Researcher: The target is thymidylate kinase from Nocardia terpenica: MPENSPDPLLICISGGDGSGKSTQVAALEKQLTDRGIHTATATIWDPFTDPFVAERLPFRTREDVFAYVRILGPGARGYFLFHWMRLAFDRALAHSPNILLINAYWYKYFATEIAHGADPKTLRACTQGFPTPHHTFYLRITPETALSRKHDRSDYESGYGDERTFIEFQRRSLRTLDELADELSWTPLDATLPPDDITDAILESLGPVRR

The starting binder is: SEEMDEQIDELLENDPFDVYLVALNFFQDKLDEAEEEGDEEKAYFYDSAIFLLHFQGDESDDAEVVKSVGRVIFEDDPELLEEFVEFAKEKLNN

Predicted structure:
Amino acid sequence: MPENSPDPLLICISGGDGSGKSTQVAALEKQLTDRGIHTATATIWDPFTDPFVAERLPFRTREDVFAYVRILGPGARGYFLFHWMRLAFDRALAHSPNILLINAYWYKYFATEIAHGADPKTLRACTQGFPTPHHTFYLRITPETALSRKHDRSDYESGYGDERTFIEFQRRSLRTLDELADELSWTPLDATLPPDDITDAILESLGPVRR
Amino acid sequence: SEEMDEQIDELLENDPFDVYLVALNFFQDKLDEAEEEGDEEKAYFYDSAIFLLHFQGDESDDAEVVKSVGRVIFEDDPELLEEFVEFAKEKLNN
């Protein structure tokens, strides 16, 4: 009986761009599934891969979404991002998993919209309906270190491009994520560690949660 | 268009992440210019281009991000595409 199923354990992986969120979600899903735990994931793009939703979308491709988002201002854009993330979240829950792994949740999009100049009070009001995950792991890395990992050449240097625009935007976004981390008591992890070590640390932390 | 795709593909012979950074810088310059001129419609447009680059940038293939955003932003503006290509060639040459 569906009403007899335990509520799913909600686990969010948060962090800035380049912190490895998707890598960790994929690794955790594999390891939990290998342990026989029914595990689902939720990311903002899931409506394109959910068979029921995808066939009913007014968008055929991600580029159609991009064309639509282009006409939205910061106020309307935030509503769309939260709407889309909530759809993905609700669809993942409808599969009645034991564990739901949430990639970024509303946290990333709240932070990036504020970095683009959106009003924090208006955006925060829109988040009231999102349940707080039981655990949120915060993959912490500086924008400079994240950049050096993407270049993956010799020593990091300011090549031909001005990386300040990227770094300044990411710093603004990370300030908001840091504030959420304090407010919501996220568990910080050093994103510069090898990915397998990060996965192991998360799994060790979750061990008591076989509920 | 095919012509736009070819111009962007030529730029992507460079490291795609470097082209991505150049694109961010280009649209930031355009946004700053539009704000200084008080042109709210242009500022809105260039802010959306910056947004799209960041929205896709996490965990995505940088070359595909640049091409996707390029198609959306430049689709009916060959003059803006030309400006971008010239800007990018200068930055990527140094």
């Amino acid at each position: 009986m569906p009403e007899n199923s335990p509520d799913p354990l909600l686990i969010c992986i948060s962090g800035g761009d380049g912190s490895g969120k998707s890598t960790q979600v994929a690794a955790l899903e594999k390891q939990l599934t290998d342990r026989g735990i029914h595990t689902a994931t939720a990311t903002i793009w899931d409506p394109f891969t959910d068979p029921f939703v995808a066939e009913r979308l007014p968008f055929r491709t991600r580029e159609d979404v991009f064309a639509y988002v282009r006409i939205l201002g910061p106020g309307a854009r935030g509503y769309f991002l939260f709407h889309w993330m909530r759809l993905a979240f609700d669809r993942a829950l409808a599969h009645s998993p034991n564990i739901l792994l949430i990639n970024a949740y509303w946290y990333k999009y709240f932070a990036t919209e504020i970095a683009h100049g959106a009003d924090p009070k208006t955006l925060r009001a829109c988040t009231q309906g999102f349940p707080t995950p039981h655990h949120t792991f915060y993959l912490r890395i500086t924008p400079e270190t994240a950049l050096s990992r993407k270049h993956d050449r010799s020593d990091y240097e300011s090549g031909y491009g001005d990386e300040r625009t990227f770094i300044e935007f990411q710093r603004r976004s990370l300030r908001t994520l840091d504030e959420l981390a304090d407010e919501l008591s996220w568990t910080p992890l050093d994103a510069t560690l090898p990915p397998d070590d990060i996965t192991d640390a998360i799994l060790e932390s979750l061990g008591p949660v076989r509920r | 268009s095919e012509e736009m795709d070819e111009q962007i593909d030529e730029l992507l012979e460079n490291d795609p992440f470097d082209v991505y950074l150049v694109a961010l810088n280009f649209f930031q310059d355009k946004l700053d210019e539009a704000e200084e001129e008080g042109d709210e419609e242009k500022a809105y447009f260039y802010d959306s281009a910056i947004f799209l680059l960041h929205f896709q940038g996490d965990e995505s293939d940088d070359a595909e991000v640049v091409k996707s955003v390029g198609r959306v932003i430049f689709e009916d503006d060959p003059e803006l595409l030309e400006e971008f290509v010239e800007f990018a060639k200068e930055k990527l040459n140094n």

Modeller: All structures and binding changes here are computed by a model, not measured.

Researcher: In the first round, would the binder bind better or worse after Q28A and Y44F?

Modeller: Worse, the model predicts. In binder helix 2, A28 only grazes the target's T165, which Q28 rested against. In helix 3, F44 stays against the target but lacks the hydroxyl that let Y44 hydrogen-bond to the backbone of target I71, L72 and G73. Either loss could matter, and the starting design remains the reference.

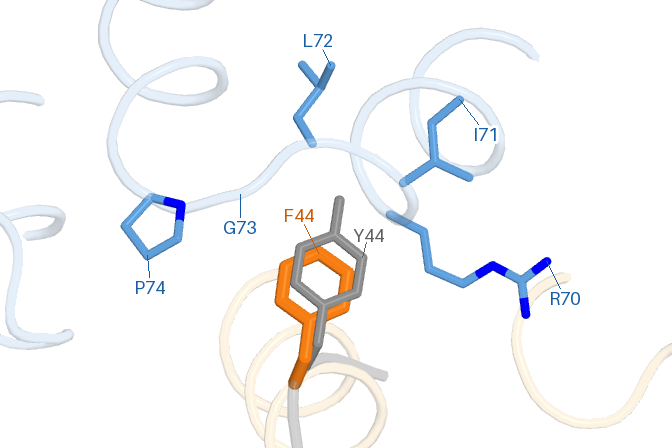
Y44F beside target residues R70 to P74, with the old side chain gray, the new one orange and the target's residues blue. Each close-up shows one of several predicted models, with close polar atoms joined by dashes; the text goes by what most predictions agree on, which may be fewer bonds.

Researcher: Do F51E and Q56E, both in helix 3, improve or worsen predicted binding?

Modeller: They worsen it. F51 lies against target V69, R77, L81 and H116. Glutamate forms a salt bridge with R77 but abandons V69 and L81, while E56 trades target F66 for W45 and a salt bridge with R62. The new charge pairs probably don't repay the lost hydrophobic contact.

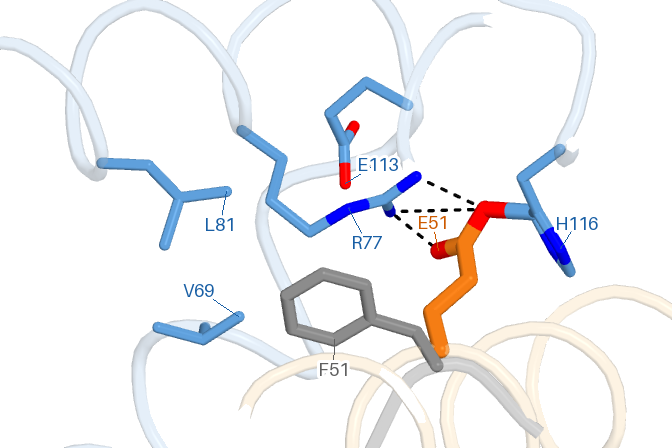
F51E with target V69, R77, L81, E113 and H116.

Researcher: Up, down or flat: where do F55V and R71E send predicted binding?

Modeller: Down. F55, in helix 3, spans target W45, F66, L81 and Y109; of these, the smaller valine keeps only Y109. In helix 4, R71E turns a salt bridge with target E63 into a meeting of like charges. Both plausibly hurt.

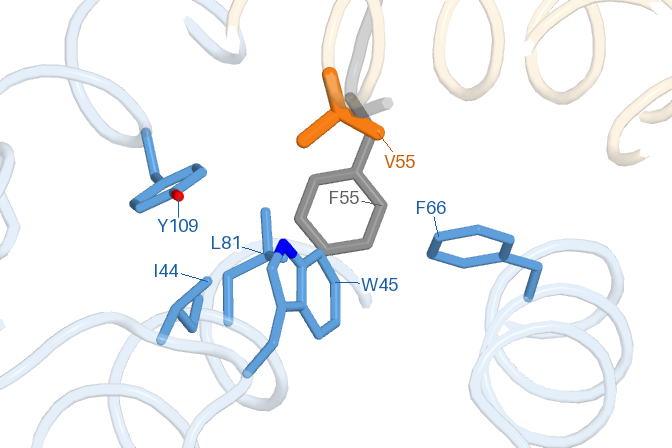
F55V with target W45, F66, L81 and Y109.

Researcher: Is the variant with L24M and N25L, in helix 2, a gain or a loss?

Modeller: Seemingly a loss, going by the prediction. M24 only brushes target F166, where leucine sat snugly. L25 still touches target D162, but a hydrocarbon side chain cannot make N25's hydrogen bonds to the D162 backbone and T165.

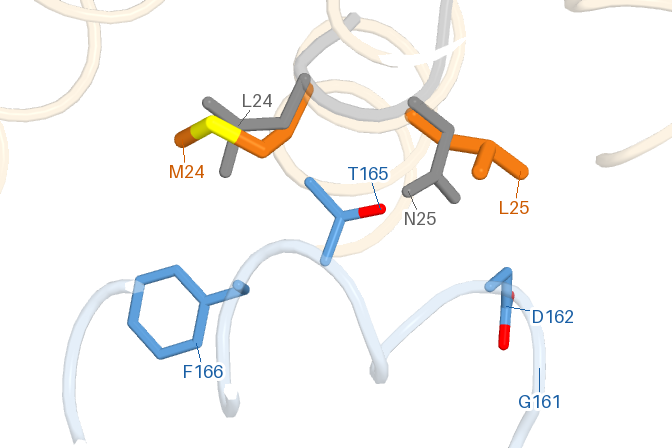
L24M and N25L with target D162, T165 and F166.

Researcher: With F55L and E75V, is the binder better, worse or the same as the reference?

Modeller: Worse, as modelled. L55 keeps target W45 and Y109 but loses F66 and L81. V75, in helix 4, just skims target R70, where glutamate had no steady contact. I suspect the missing ring, though the mutations came together.

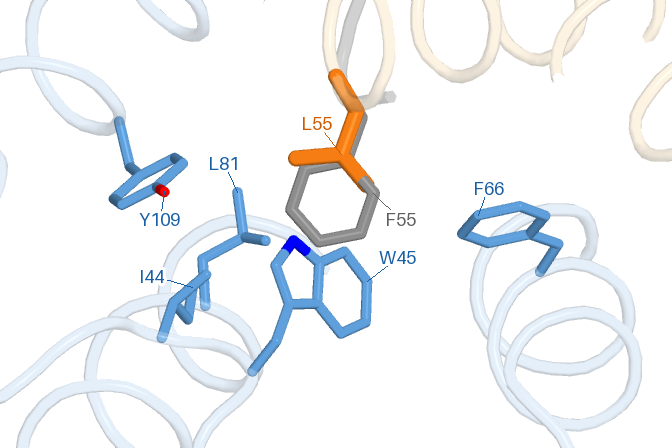
F55L with target W45, F66, L81 and Y109.

Researcher: Would you expect D47N and D62W to loosen the binder's hold?

Modeller: No, they are predicted to tighten it, and this becomes the reference. In helix 3, N47 replaces a salt bridge to target R77 with a hydrogen bond, and bonds to the backbone of target H116. Unlike aspartate, an amide can donate hydrogen bonds as well as accept them. In helix 4, W62 leans on target K150 instead of pairing with its charge. This round cannot apportion the credit.

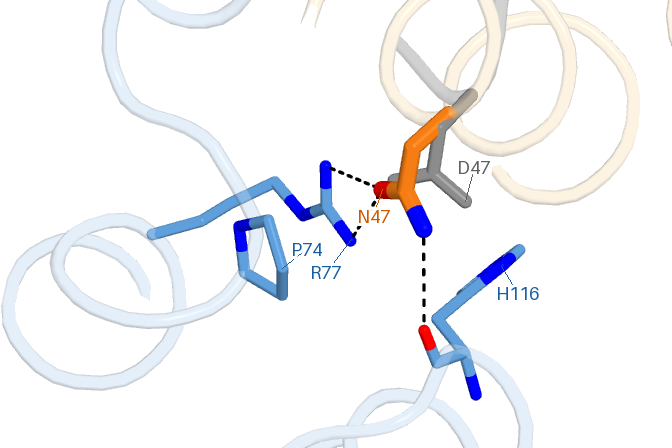
D47N with target P74, R77 and H116.

Researcher: Would it bind better or worse after W62D?

Modeller: Better, by prediction, so we carry that forward. The restored aspartate only grazes target H151, and binder E59 gains a hydrogen bond to target W45. Those contacts don't clearly explain the gain. But the new reference differs from the start only by D47N, which points to that mutation as the useful one.

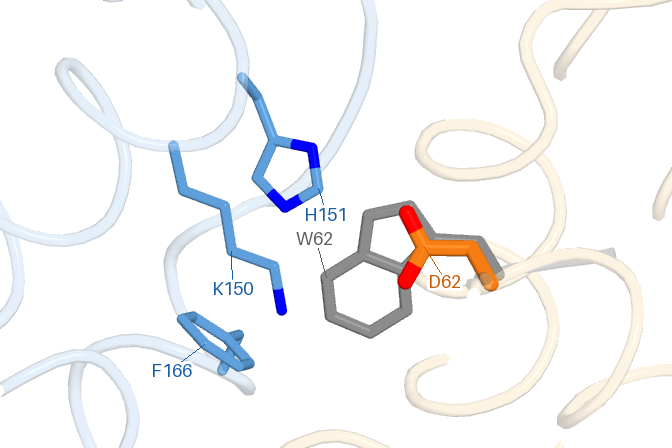
W62D with target K150, H151 and F166.

Researcher: Do N25D and V65T improve or worsen binding?

Modeller: They worsen it greatly in the model. D25 keeps the hydrogen bond to target T165 but loses the one to the D162 backbone. Position 65, in helix 4, has no steady target contact either way, which makes N25D the likelier cause.

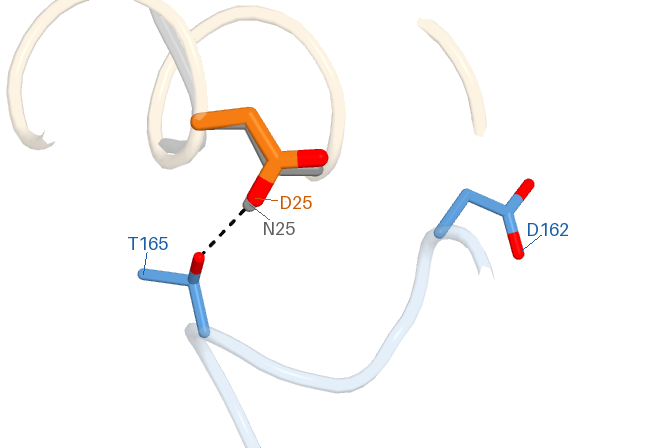
N25D with target D162 and T165.

Researcher: Up, down or flat for F45N with F55L?

Modeller: Predicted to go far down. In helix 3, binder N45 hydrogen-bonds to target R70, where phenylalanine lay against it. L55 loses target L81 and Y109, and binder N47 loses its bond to the H116 backbone. Removing both rings may strip too much hydrophobic surface from this helix.

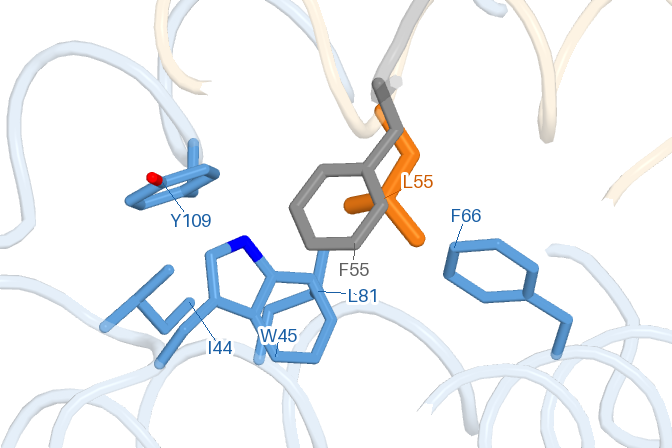
F55L with target W45, F66, L81 and Y109.

Researcher: Is E37D with F55L a gain or a loss?

Modeller: A predicted loss. Position 37, in helix 2, has no steady target contact before or after. L55 again misses target L81 and Y109, and binder D58 loses its salt bridge to target K108. Every replacement of F55 so far has lost L81, suggesting that the ring's reach matters.

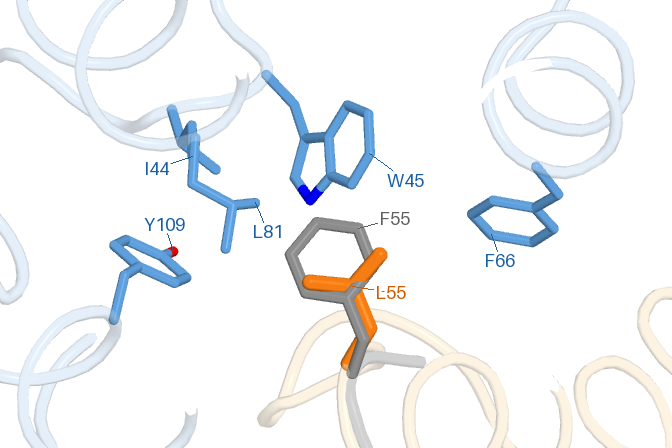
F55L with target W45, F66, L81 and Y109.

Researcher: Is N25D alone better, worse or the same as the reference?

Modeller: Far worse, the model says. The bond to target T165 survives, but the bond to the D162 backbone goes, and a negative charge now sits beside that target aspartate. Losing the amide donor, perhaps compounded by repulsion, is the likely reason. This mutation could account for the earlier drop with V65T.

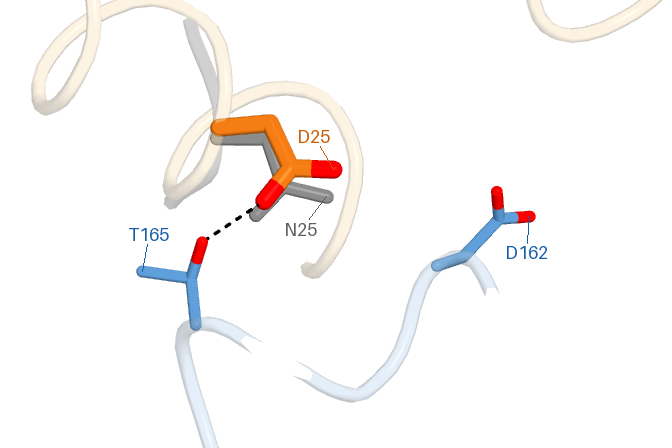
N25D with target D162 and T165.

Researcher: Would you expect F17W and V72L to loosen the hold?

Modeller: No, the computed hold tightens, and both enter the reference. In helix 2, W17 keeps target L147 and H151, exchanges R153 for F166, and hydrogen-bonds to E163, which phenylalanine's ring cannot do. Binder D15 gains a salt bridge with target R153. In helix 4, L72 keeps target F66 and a backbone hydrogen bond to R70, and reaches A67. Either larger side chain could be helping.

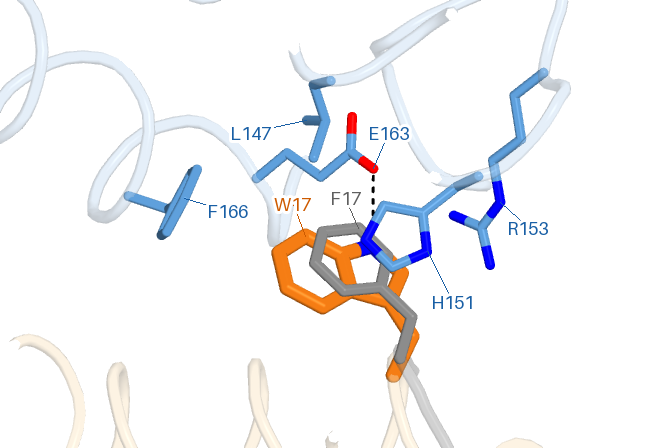
F17W with target L147, H151, R153, E163 and F166.

Researcher: Would it bind better or worse after L72I?

Modeller: Neither; predicted binding is similar, so leucine stays. Isoleucine covers target F66 and A67 and touches R70, though the backbone hydrogen bond goes. A hydrophobic side chain of this size seems to suffice.

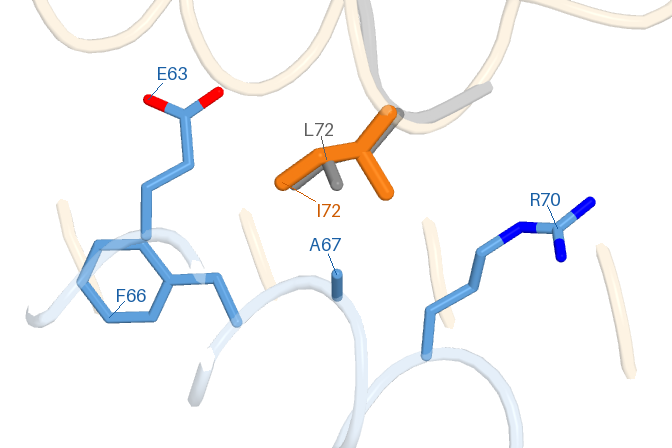
L72I with target E63, F66, A67 and R70.

Researcher: Do Y44F and L72V improve or worsen binding?

Modeller: They are expected to worsen it. F44 again forfeits the hydrogen bonds to the backbone of target I71, L72 and G73. Binder V72 falls short of target A67 and loses its backbone bond to R70. Both rounds with Y44F fared worse, hinting that the hydroxyl matters, but neither isolates it.

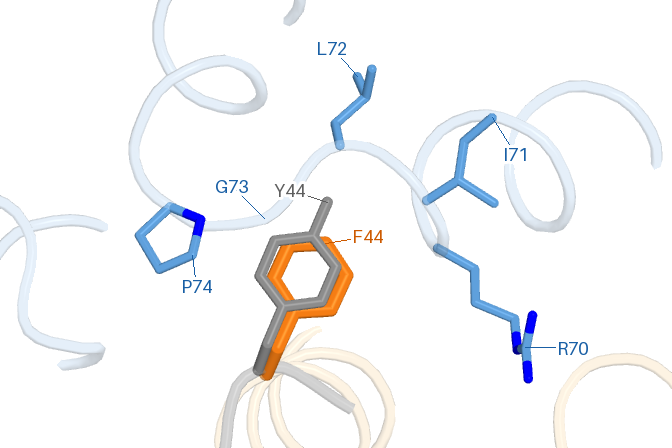
Y44F with target residues R70 to P74.

Researcher: Up, down or flat for Q28I with I73A?

Modeller: Sharply down, as computed. I28 still rests against target T165, although its binder neighbour L24 loses that contact. In helix 4, I73 lay against target R70, and alanine has no steady contact there. Arginine's long stem offers a surface for hydrophobic groups, so uncovering it may be costly, but Q28I could share the blame.

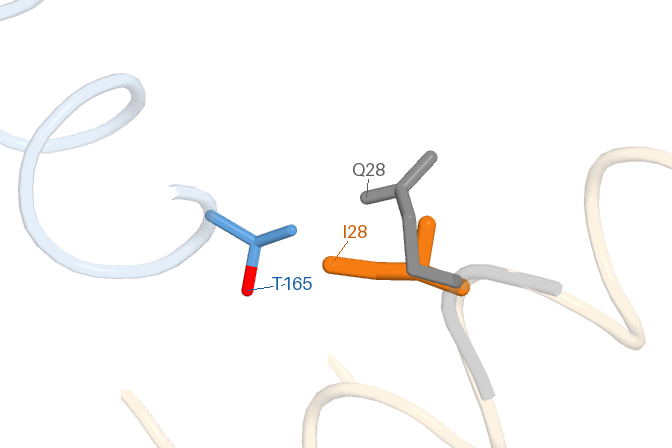
Q28I with target T165.

Researcher: Is S68H a gain or a loss?

Modeller: A loss in predicted binding. Serine, in helix 4, hydrogen-bonds to target E63, whereas histidine finds no steady partner. A small hydroxyl probably suits that carboxylate's position better than a bulky ring does.

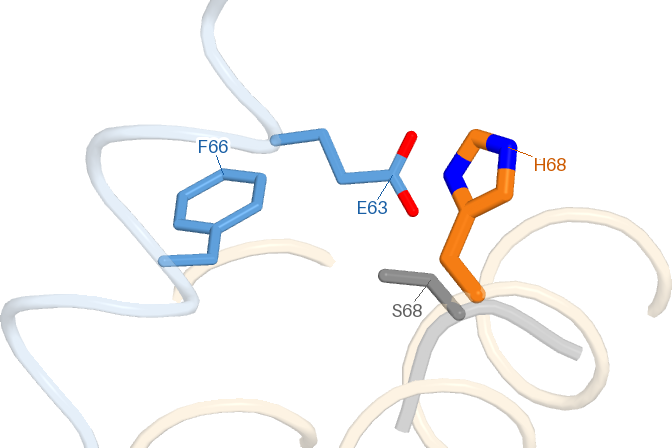
S68H with target E63 and F66.

Researcher: With V22R and D58E, is the binder better, worse or the same as the reference?

Modeller: Worse, according to the model. R22, in helix 2, forms a salt bridge with target D162, where valine only brushed Y160. In helix 3, the longer E58 swaps a salt bridge with target K108 for one with K21 and adds hydrogen bonds to G18 and K150, still near the like-charged target D17. Binder W17 loses its bond to target E163. With so much gained, the contacts don't readily explain the drop.

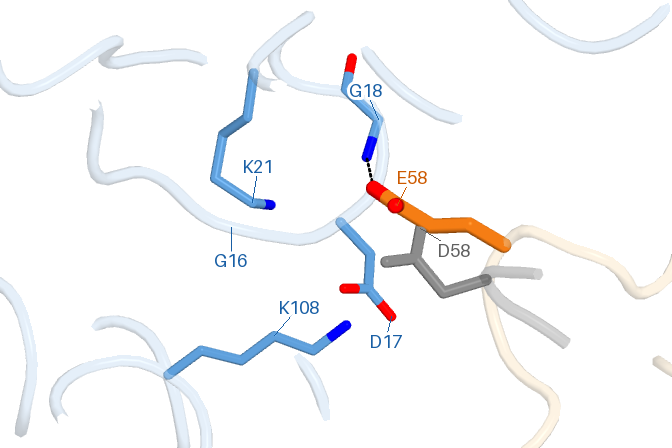
D58E with target G16, D17, G18, K21 and K108.

Researcher: Which design comes out best overall?

Modeller: The one carrying F17W, D47N and V72L, which is predicted to bind far better than the start, with a confidently modelled interface: SEEMDEQIDELLENDPWDVYLVALNFFQDKLDEAEEEGDEEKAYFYNSAIFLLHFQGDESDDAEVVKSVGRLIFEDDPELLEEFVEFAKEKLNN

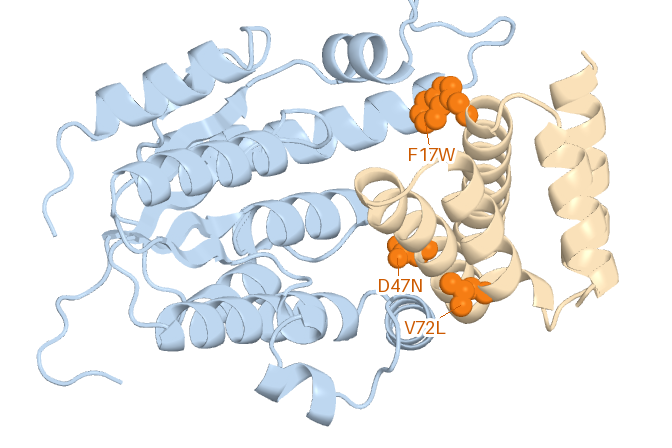
The final complex, with the target pale blue, the binder pale orange and the side chains that differ from the start as orange spheres.

Researcher: What does this target want from a binder?

Modeller: The predictions favor an aromatic core on binder helix 3: F51 against target V69 and L81, and F55 against W45, F66 and L81. In helix 4 they favor leucine or isoleucine at 72, over target F66 and A67, and keeping I73 against R70. The best design also has tryptophan at 17, between target L147, H151 and F166, though that gain came jointly with V72L.

Around these, they favor neutral hydrogen bonders: N25 for target D162 and T165, N47 for R77 and the H116 backbone, S68 for E63, and probably Y44 for the backbone from I71 to G73.

The clearest things to avoid are aspartate at 25, histidine at 68 and tryptophan at 62. Paired mutations also argue against shrinking F55 or I73 and putting a charge at 51. Extra salt bridges do not by themselves bring better predicted binding.